Client: The target is the UPF0102 protein A2Y93_03255, from an unclassified Chloroflexota bacterium.

Target sequence: MSTRMQTGAWGESIALHHLEAQGMHLRRRNWRSAEGEIDLILEEEGCLVFVEVKTRVGHAFGSPEEAITSSKKDRLERVALAYLQAEALEDSDWRVDVVAVELTASGRIRRLDHYRDALDGNPWLRWR

Starting minibinder: SERLEELKRIAHELLRILLEEGVISEIVKESFGEFVDGAQSDEDLEDKIEYFEEMLEEARARR

Predicted starting complex, target first:
């Protein structure tokens, strides 16, 4: 496993801990389909939460909260729908979240931000 | 190195405590443990130990 892949996997583990600490329950990690891959799939109070984890390392300028492109948003939606179909959960409430993790070169956590409902799919579910 | 192995033992003990106190899940403990075992420098492990200690301190403070 390359150093870049090891850093990303460490970032995903940190994100998983954060999400579980928020009361979410892990259903699947690194789920793959013909539409692509999603890093984490969790459940929060009956809602399925598909999580993209973005990890950055070092002192590079730039923000981990950099917006997801429209093409990436489309792909994440298609992957989520593929999961729902594969699990016969088409009628379930669901959303996509992003967790951004900024690390030092040695893996120390400098920043973690959690962006709920990052696809702006259904804002009504945030408080219902 | 002798220091590296000592730090790995400390990190794994912290992970055991975090699991026992309900701060992390078994899946997270296993995952964090893999990165502890794969660590190649004292600095890497010292940073992970600090993170685990902060998690434990924060969890206990919320009681």
């Amino acid at each position: 496993m390359s150093t870049r892949m090891q850093t990303g996997a460490w970032g995903e583990s940190i994100a998983l801990h954060h999400l579980e600490a928020q009361g979410m329950h892990l259903r699947r990690r690194n789920w793959r389909s013909a539409e692509g891959e999603i890093d984490l799939i969790l459940e929060e109070e009956g809602c399925l939460v598909f999580v993209e984890v973005k990890t950055r390392v070092g002192h590079a300028f730039g923000s981990p909260e950099e917006a997801i492109t429209s093409s990436k948003k489309d792909r994440l939606e298609r992957v989520a729908l593929a999961y729902l179909q594969a699990e016969a959960l088409e009628d379930s409430d669901w959303r996509v979240d992003v967790v951004a993790v900024e690390l030092t070169a040695s893996g120390r956590i400098r920043r973690l931000d959690h962006y709920r409902d990052a696809l702006d799919g259904n804002p009504w579910l945030r408080w219902r | 190195s002798e220091r590296l192995e000592e730090l790995k033992r400390i990190a794994h003990e912290l992970l055991r405590i975090l699991l026992e106190e309900g701060v992390i899940s078994e899946i997270v403990k296993e995952s964090f443990g893999e990165f502890v075992d794969g660590a190649q420098s004292d600095e890497d492990l010292e940073d992970k130990i600090e993170y685990f200690e902060e998690m434990l301190e924060e969890a206990r403070a919320r009681r």

Consultant: Every structure and outcome here is computed, and none rests on a binding measurement.

Client: The first trial is Ile24Ser/Lys48Arg. The binder's Ile24 grazes the target's His17, and Lys48 lies against the target's Trp10. What happens?

Consultant: A large predicted loss, with no reliable bound structure. Serine removes hydrophobic bulk and arginine brings a broader charged tip, so either might be responsible. The starting design remains the baseline.

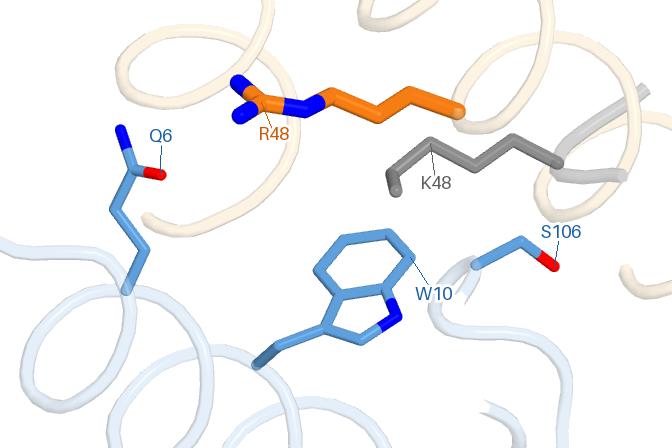
Lys48Arg near the target's Gln6, Trp10 and Ser106, with the old side chain gray, the new one orange and target residues blue. Here and below, any dashes link polar atoms that lie close in one sampled model; the text counts only contacts that most of the models share.

Client: What about Phe32Tyr/Glu50Asp? Phe32, in the binder's second helix, covers the target's Trp10, Ser13 and Ile14, while Glu50, in the third, forms a salt bridge with its Arg108.

Consultant: The pair is predicted to weaken binding greatly. Asp50 keeps the bridge, but Tyr32 loses Ile14. The binder's Tyr51 also leaves Ile14, and its Asp47 stops resting on Arg108. The added hydroxyl may suit this hydrophobic patch poorly, though neither substitution is isolated.

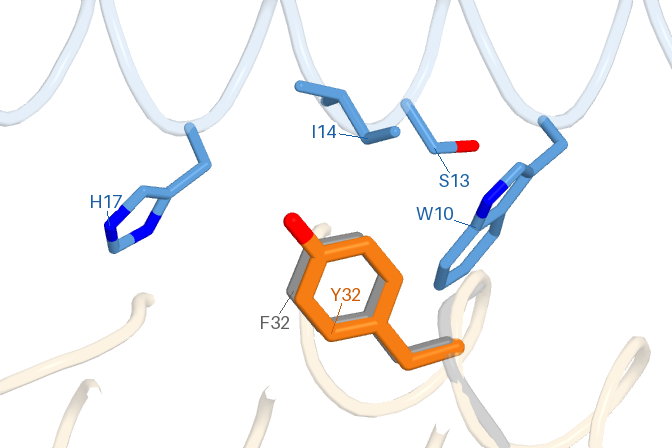
Phe32Tyr with the target's Trp10, Ser13, Ile14 and His17.

Client: And Ser31Ala/Phe52Tyr? Ser31 hydrogen-bonds to the target's Ser13, and Phe52 only brushes its Trp10.

Consultant: This variant is far less likely to bind, by the model, and its placement is uncertain. Alanine cannot make that side-chain hydrogen bond, and tyrosine adds a polar group that may be hard to accommodate.

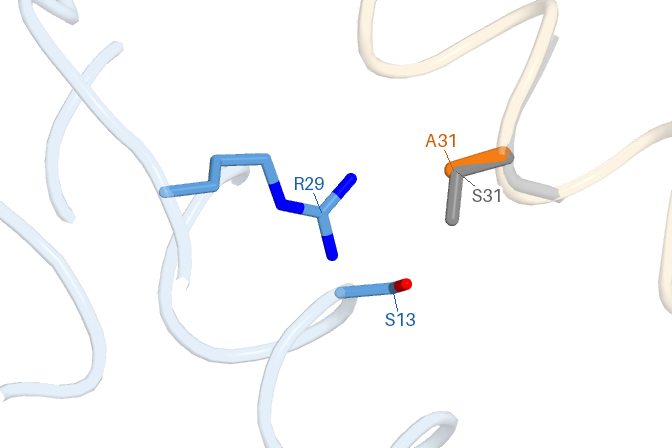
Ser31Ala beside the target's Ser13 and Arg29.

Client: Next is Ile24Pro/Phe35Tyr. Ile24 has its light contact with the target's His17, and Phe35 sits against the target's Ala9 and Trp10.

Consultant: That is computed to be highly unfavorable, and no trustworthy complex emerges. Proline could distort the binder's loop, or tyrosine could crowd the target's helix.

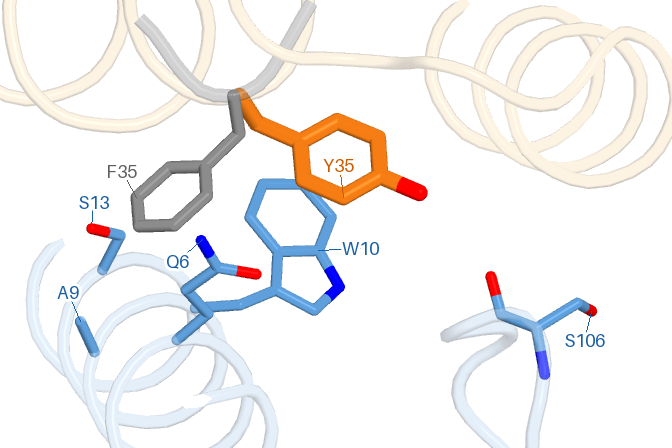
Phe35Tyr, overlaid on the baseline's pose, with the target's Gln6, Ala9, Trp10, Ser13 and Ser106.

Client: How does Ser25His fare? Ser25, in that same loop, hydrogen-bonds to the target's Glu20.

Consultant: It is predicted to be severely damaging, leaving no dependable binding pose. Histidine can donate hydrogen bonds too, so the size and geometry of serine's short hydroxyl side chain probably matter.

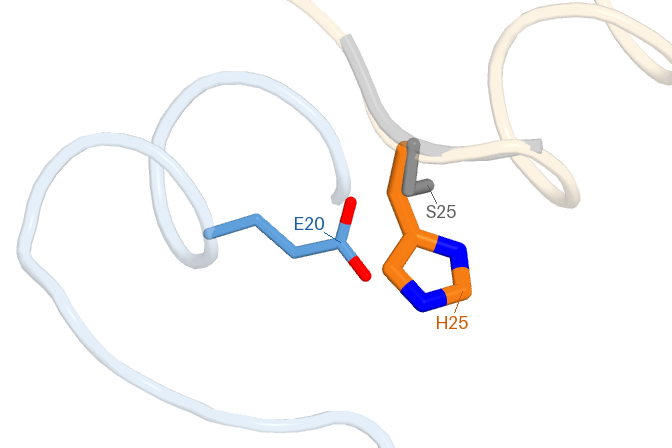
Ser25His, overlaid on the baseline's pose, beside the target's Glu20.

Client: Consider Ser31Asp/Gly38Val. Ser31 has its hydrogen bond to the target's Ser13, and Gly38 makes no lasting target contact.

Consultant: A predicted gain, and this becomes the baseline. Asp31 keeps the hydrogen bond, nestles against Ser13 and adds a salt bridge to the target's Arg29. Val38 makes no lasting contact either, but might stiffen the second helix. The new charge pairing is a plausible cause, although the credit cannot be divided.

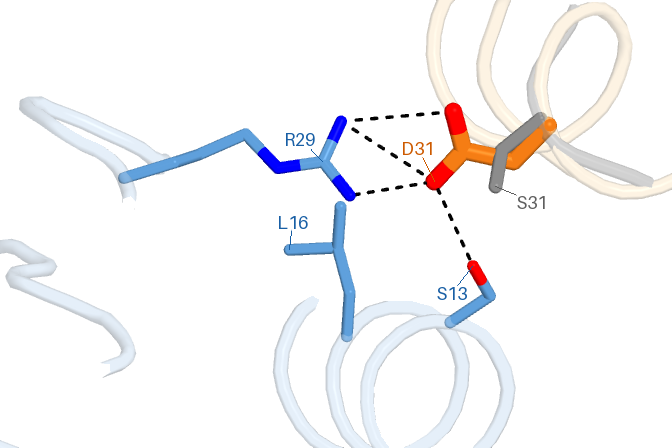
Ser31Asp with the target's Ser13, Leu16 and Arg29.

Client: What does Phe35Ala do? In this baseline, Phe35 touches the target's Gln6, Ala9 and Trp10.

Consultant: It is predicted to strengthen binding and is carried forward. Ala35 touches only Trp10, but other binder residues make new contacts: Phe32 with the target's His17, Val38 with Gln6 and Phe52 with Trp10. Meanwhile, Asp31 loses its hydrogen bond to Ser13, and Phe32 leaves Ile14. Removing the ring seems to let the helices settle differently against the target.

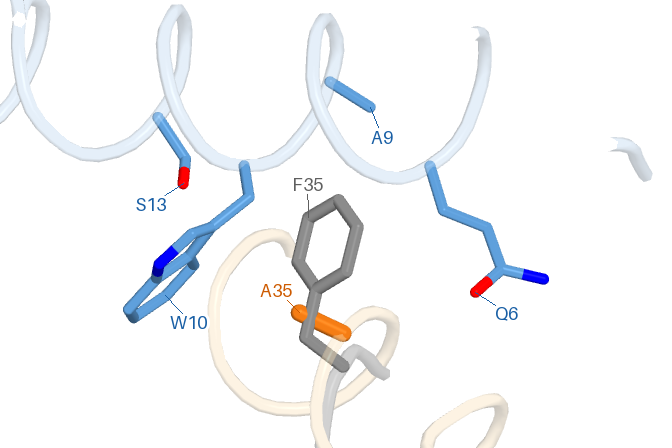
Phe35Ala with the target's Gln6, Ala9, Trp10 and Ser13.

Client: Take Ile24Met/Met55Gly. Ile24 skims the target's His17, while Met55, in the third helix, rests against it.

Consultant: The predicted loss is large. Met24 now lies on His17, and the binder regains its Asp31 hydrogen bond to Ser13 and its Phe32 contact with Ile14, but Gly55 has no steady partner. Glycine removes a packing side chain and tends to loosen helices, which may outweigh those additions.

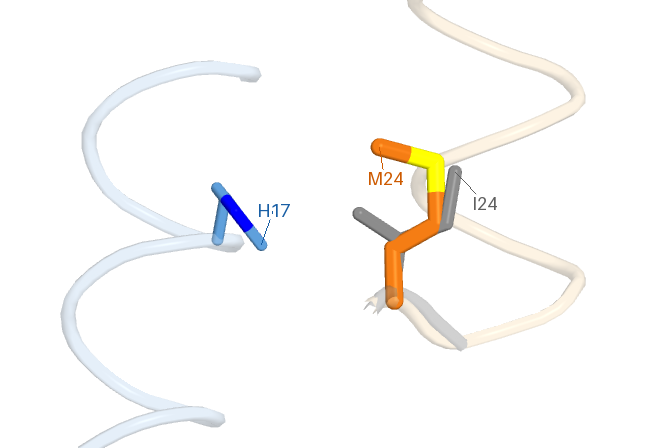
Ile24Met beside the target's His17.

Client: What about Ser25Phe, replacing the serine that hydrogen-bonds to the target's Glu20?

Consultant: The model makes binding much less likely. Phe25 leans on Glu20 without a hydrogen bond. A nonpolar ring is presumably a poor substitute for a hydroxyl beside a carboxylate.

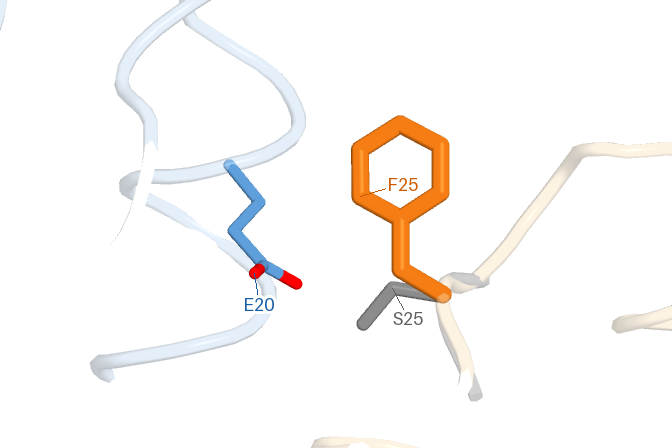
Ser25Phe beside the target's Glu20.

Client: And Ser25Glu/Glu50Ile? These replace the binder's hydrogen-bond donor to the target's Glu20 and its salt-bridge partner for Arg108.

Consultant: Together they are computed to be strongly unfavorable. Glu25 touches Glu20, bringing like charges together, and Ile50 has no persistent target contact. Both polar links disappear, and either loss could contribute.

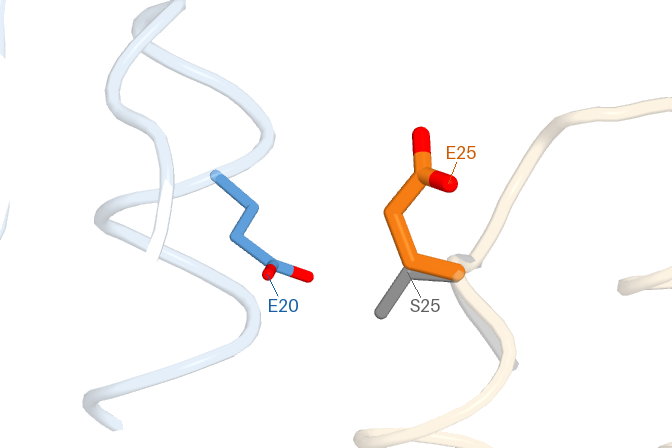
Ser25Glu beside the target's Glu20.

Client: Then comes Ser25Asn/Asp47Trp. Ser25 bonds to the target's Glu20. Asp47, in the third helix, hydrogen-bonds to the target's Ser106 and lies against its Arg108 in a salt bridge.

Consultant: They are predicted to weaken binding sharply, and the model cannot place the binder with confidence. Asparagine may not reproduce serine's geometry, while tryptophan puts a bulky, uncharged ring where a small acid serves two partners.

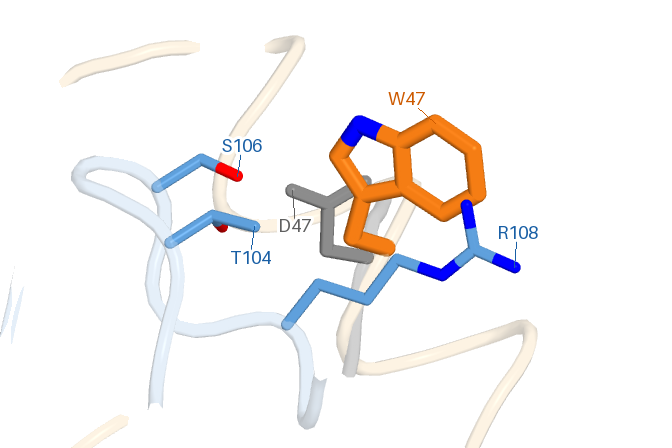
Asp47Trp with the target's Thr104, Ser106 and Arg108.

Client: How about Met55Phe? Methionine there is in contact with the target's His17.

Consultant: It is predicted to be very damaging. Phe55 still meets His17, the binder's Ile24 now packs there too, and Asp31 recovers its hydrogen bond to the target's Ser13. Those contacts do not explain the result, though a rigid ring may fit less comfortably than an aliphatic chain.

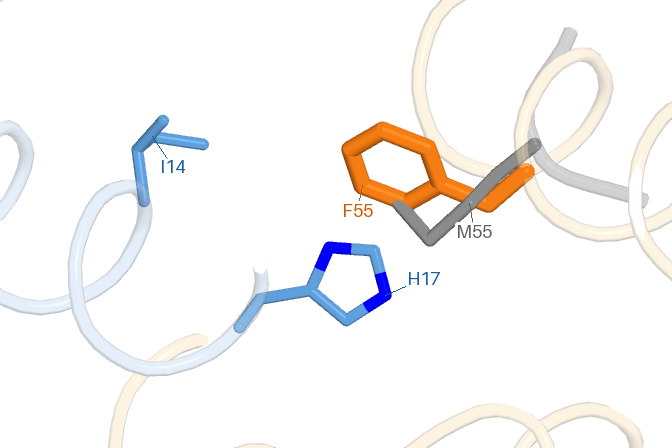
Met55Phe with the target's Ile14 and His17.

Client: Now Phe32Leu/Glu50Gln. Phe32 spans the target's Trp10, Ser13 and His17, and Glu50 pairs with its Arg108.

Consultant: That brings a steep predicted loss, without a credible bound arrangement. Leucine offers less flat surface than phenylalanine, and glutamine lacks the charge for a salt bridge. Their effects cannot be separated.

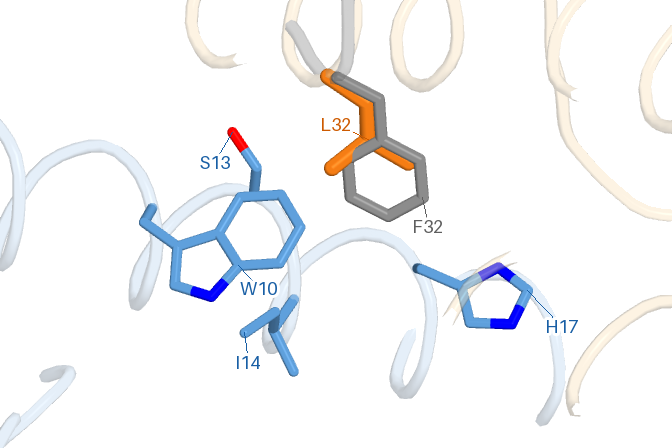
Phe32Leu with the target's Trp10, Ser13, Ile14 and His17.

Client: What of Glu43Gln/Tyr51Arg, both in the third helix? Glu43 rests on the target's Ser106, and Tyr51 on its Trp10 and Ile109.

Consultant: By the model, this design is much less likely to bind. Gln43 hardly reaches Ser106, and Arg51 keeps Ile109 but loses Trp10. Trading an aromatic ring for a positive charge in a hydrophobic patch is a likely cost, although Gln43 may share the blame.

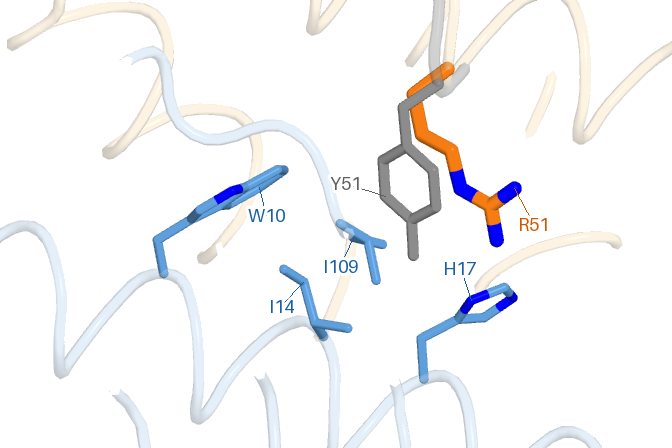
Tyr51Arg with the target's Trp10, Ile14, His17 and Ile109.

Client: And Asp44Glu/Met55Leu? Asp44 just grazes the target's Ser106, and Met55 lies against its His17.

Consultant: The pair is predicted to be advantageous and becomes the baseline. Glu44 makes fuller contact with Ser106, probably through its extra reach. Leu55 keeps the His17 contact with a less flexible, helix-friendly side chain. Either or both could account for the gain.

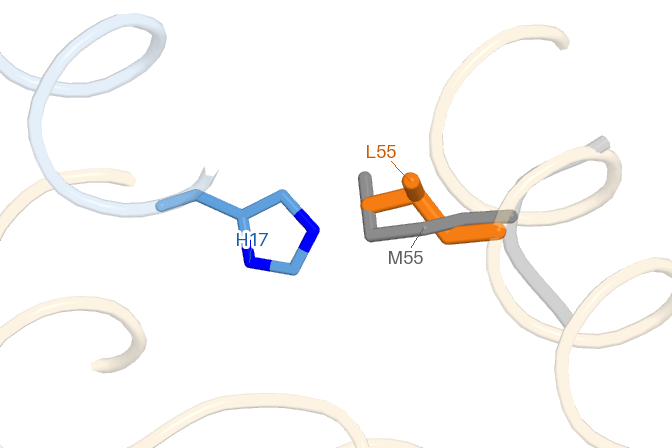
Met55Leu beside the target's His17.

Client: Next is Phe32Tyr/Lys48Phe. Phe32 covers the target's Trp10, Ser13 and His17, and Lys48 also touches Trp10.

Consultant: This is computed to be very unfavorable, with no reliable pose. Tyrosine's hydroxyl may again be unwelcome, or a rigid ring at position 48 may crowd Trp10 where lysine can bend around it.

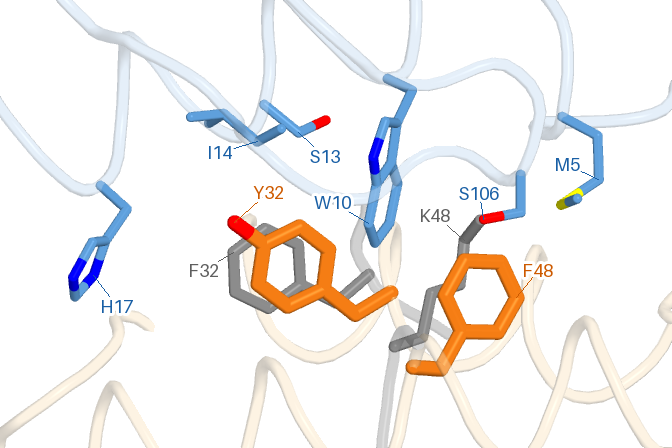
Phe32Tyr/Lys48Phe with the target's Met5, Trp10, Ser13, Ile14, His17 and Ser106.

Client: What happens with Asp31Tyr? Asp31 sits against the target's Ser13 and forms a salt bridge with its Arg29.

Consultant: Binding is predicted to weaken considerably. Tyr31 lies on the target's Leu16 and Arg29, but the salt bridge is gone, and the binder's Ile27 loses contact with the target's Leu26. This single substitution supports the idea that a compact acid suits the site better than a large ring.

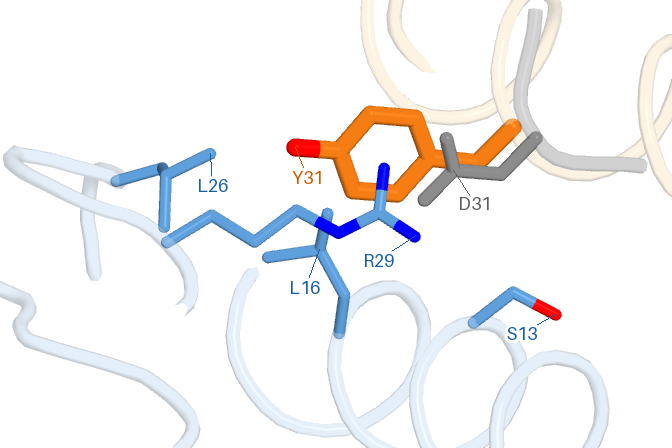
Asp31Tyr with the target's Ser13, Leu16, Leu26 and Arg29.

Client: And Phe32Leu/Glu43His? Phe32 touches the target's Trp10, Ser13 and His17, and Glu43 its Ser106.

Consultant: The result is a large predicted loss, and the binder's position is unresolved. Leucine at 32 has now fared badly alongside different substitutions, which suggests the ring matters, though histidine could also disturb the contact with Ser106.

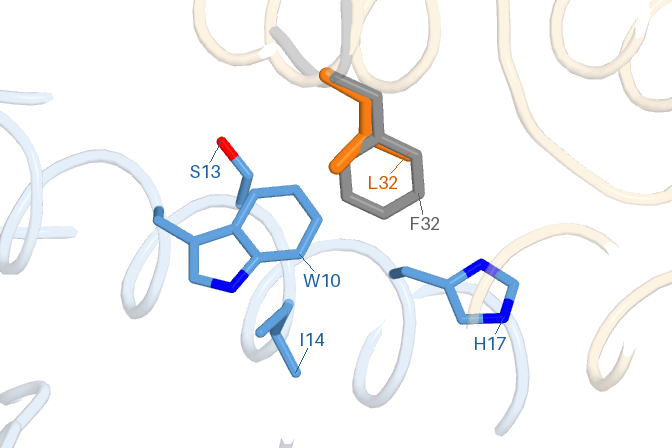
Phe32Leu with the target's Trp10, Ser13, Ile14 and His17.

Client: Which design is best overall?

Consultant: The one carrying Ser31Asp/Phe35Ala/Gly38Val/Asp44Glu/Met55Leu. It is far more likely to bind than the starting design, by the model, and its interface is confidently predicted.

Final sequence: SERLEELKRIAHELLRILLEEGVISEIVKEDFGEAVDVAQSDEELEDKIEYFEELLEEARARR

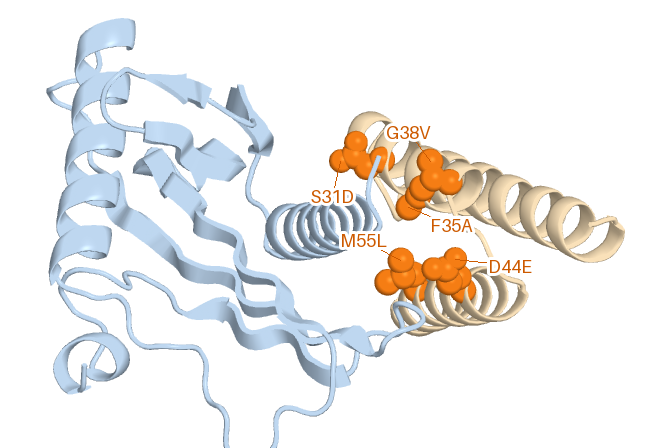
The final complex, with the target pale blue, the binder pale orange and side chains that differ from the start as orange spheres.

Client: So what does this target want from a binder?

Consultant: The predictions favor close packing along the target's helix, especially around Trp10, which meets the binder's Phe32, Ala35, Lys48, Tyr51 and Phe52. They point to phenylalanine at 32 and tyrosine at 51, though those were only changed in pairs, and directly favor alanine over phenylalanine at 35. Beside the target's His17, a medium aliphatic side chain such as leucine suits binder position 55. The binder's Ile27, Val28 and Val38 extend the packing to the target's Leu26, Leu16 and Gln6, respectively.

Around that core, the predictions favor well-matched polar partners: serine at 25 for the target's Glu20, aspartate at 31 for Arg29, and aspartate at 47 for Ser106 and Arg108, with glutamates at 43 and 44 also against Ser106. They argue most directly against rings at 25, 31 and 55. Paired trials also caution against glycine at 55 and against removing the acids at 47 and 50, although Glu50's salt bridge is not among the final design's contacts. Fit appears to count for more than added contact, since several variants gain contacts and are still predicted to bind much less well.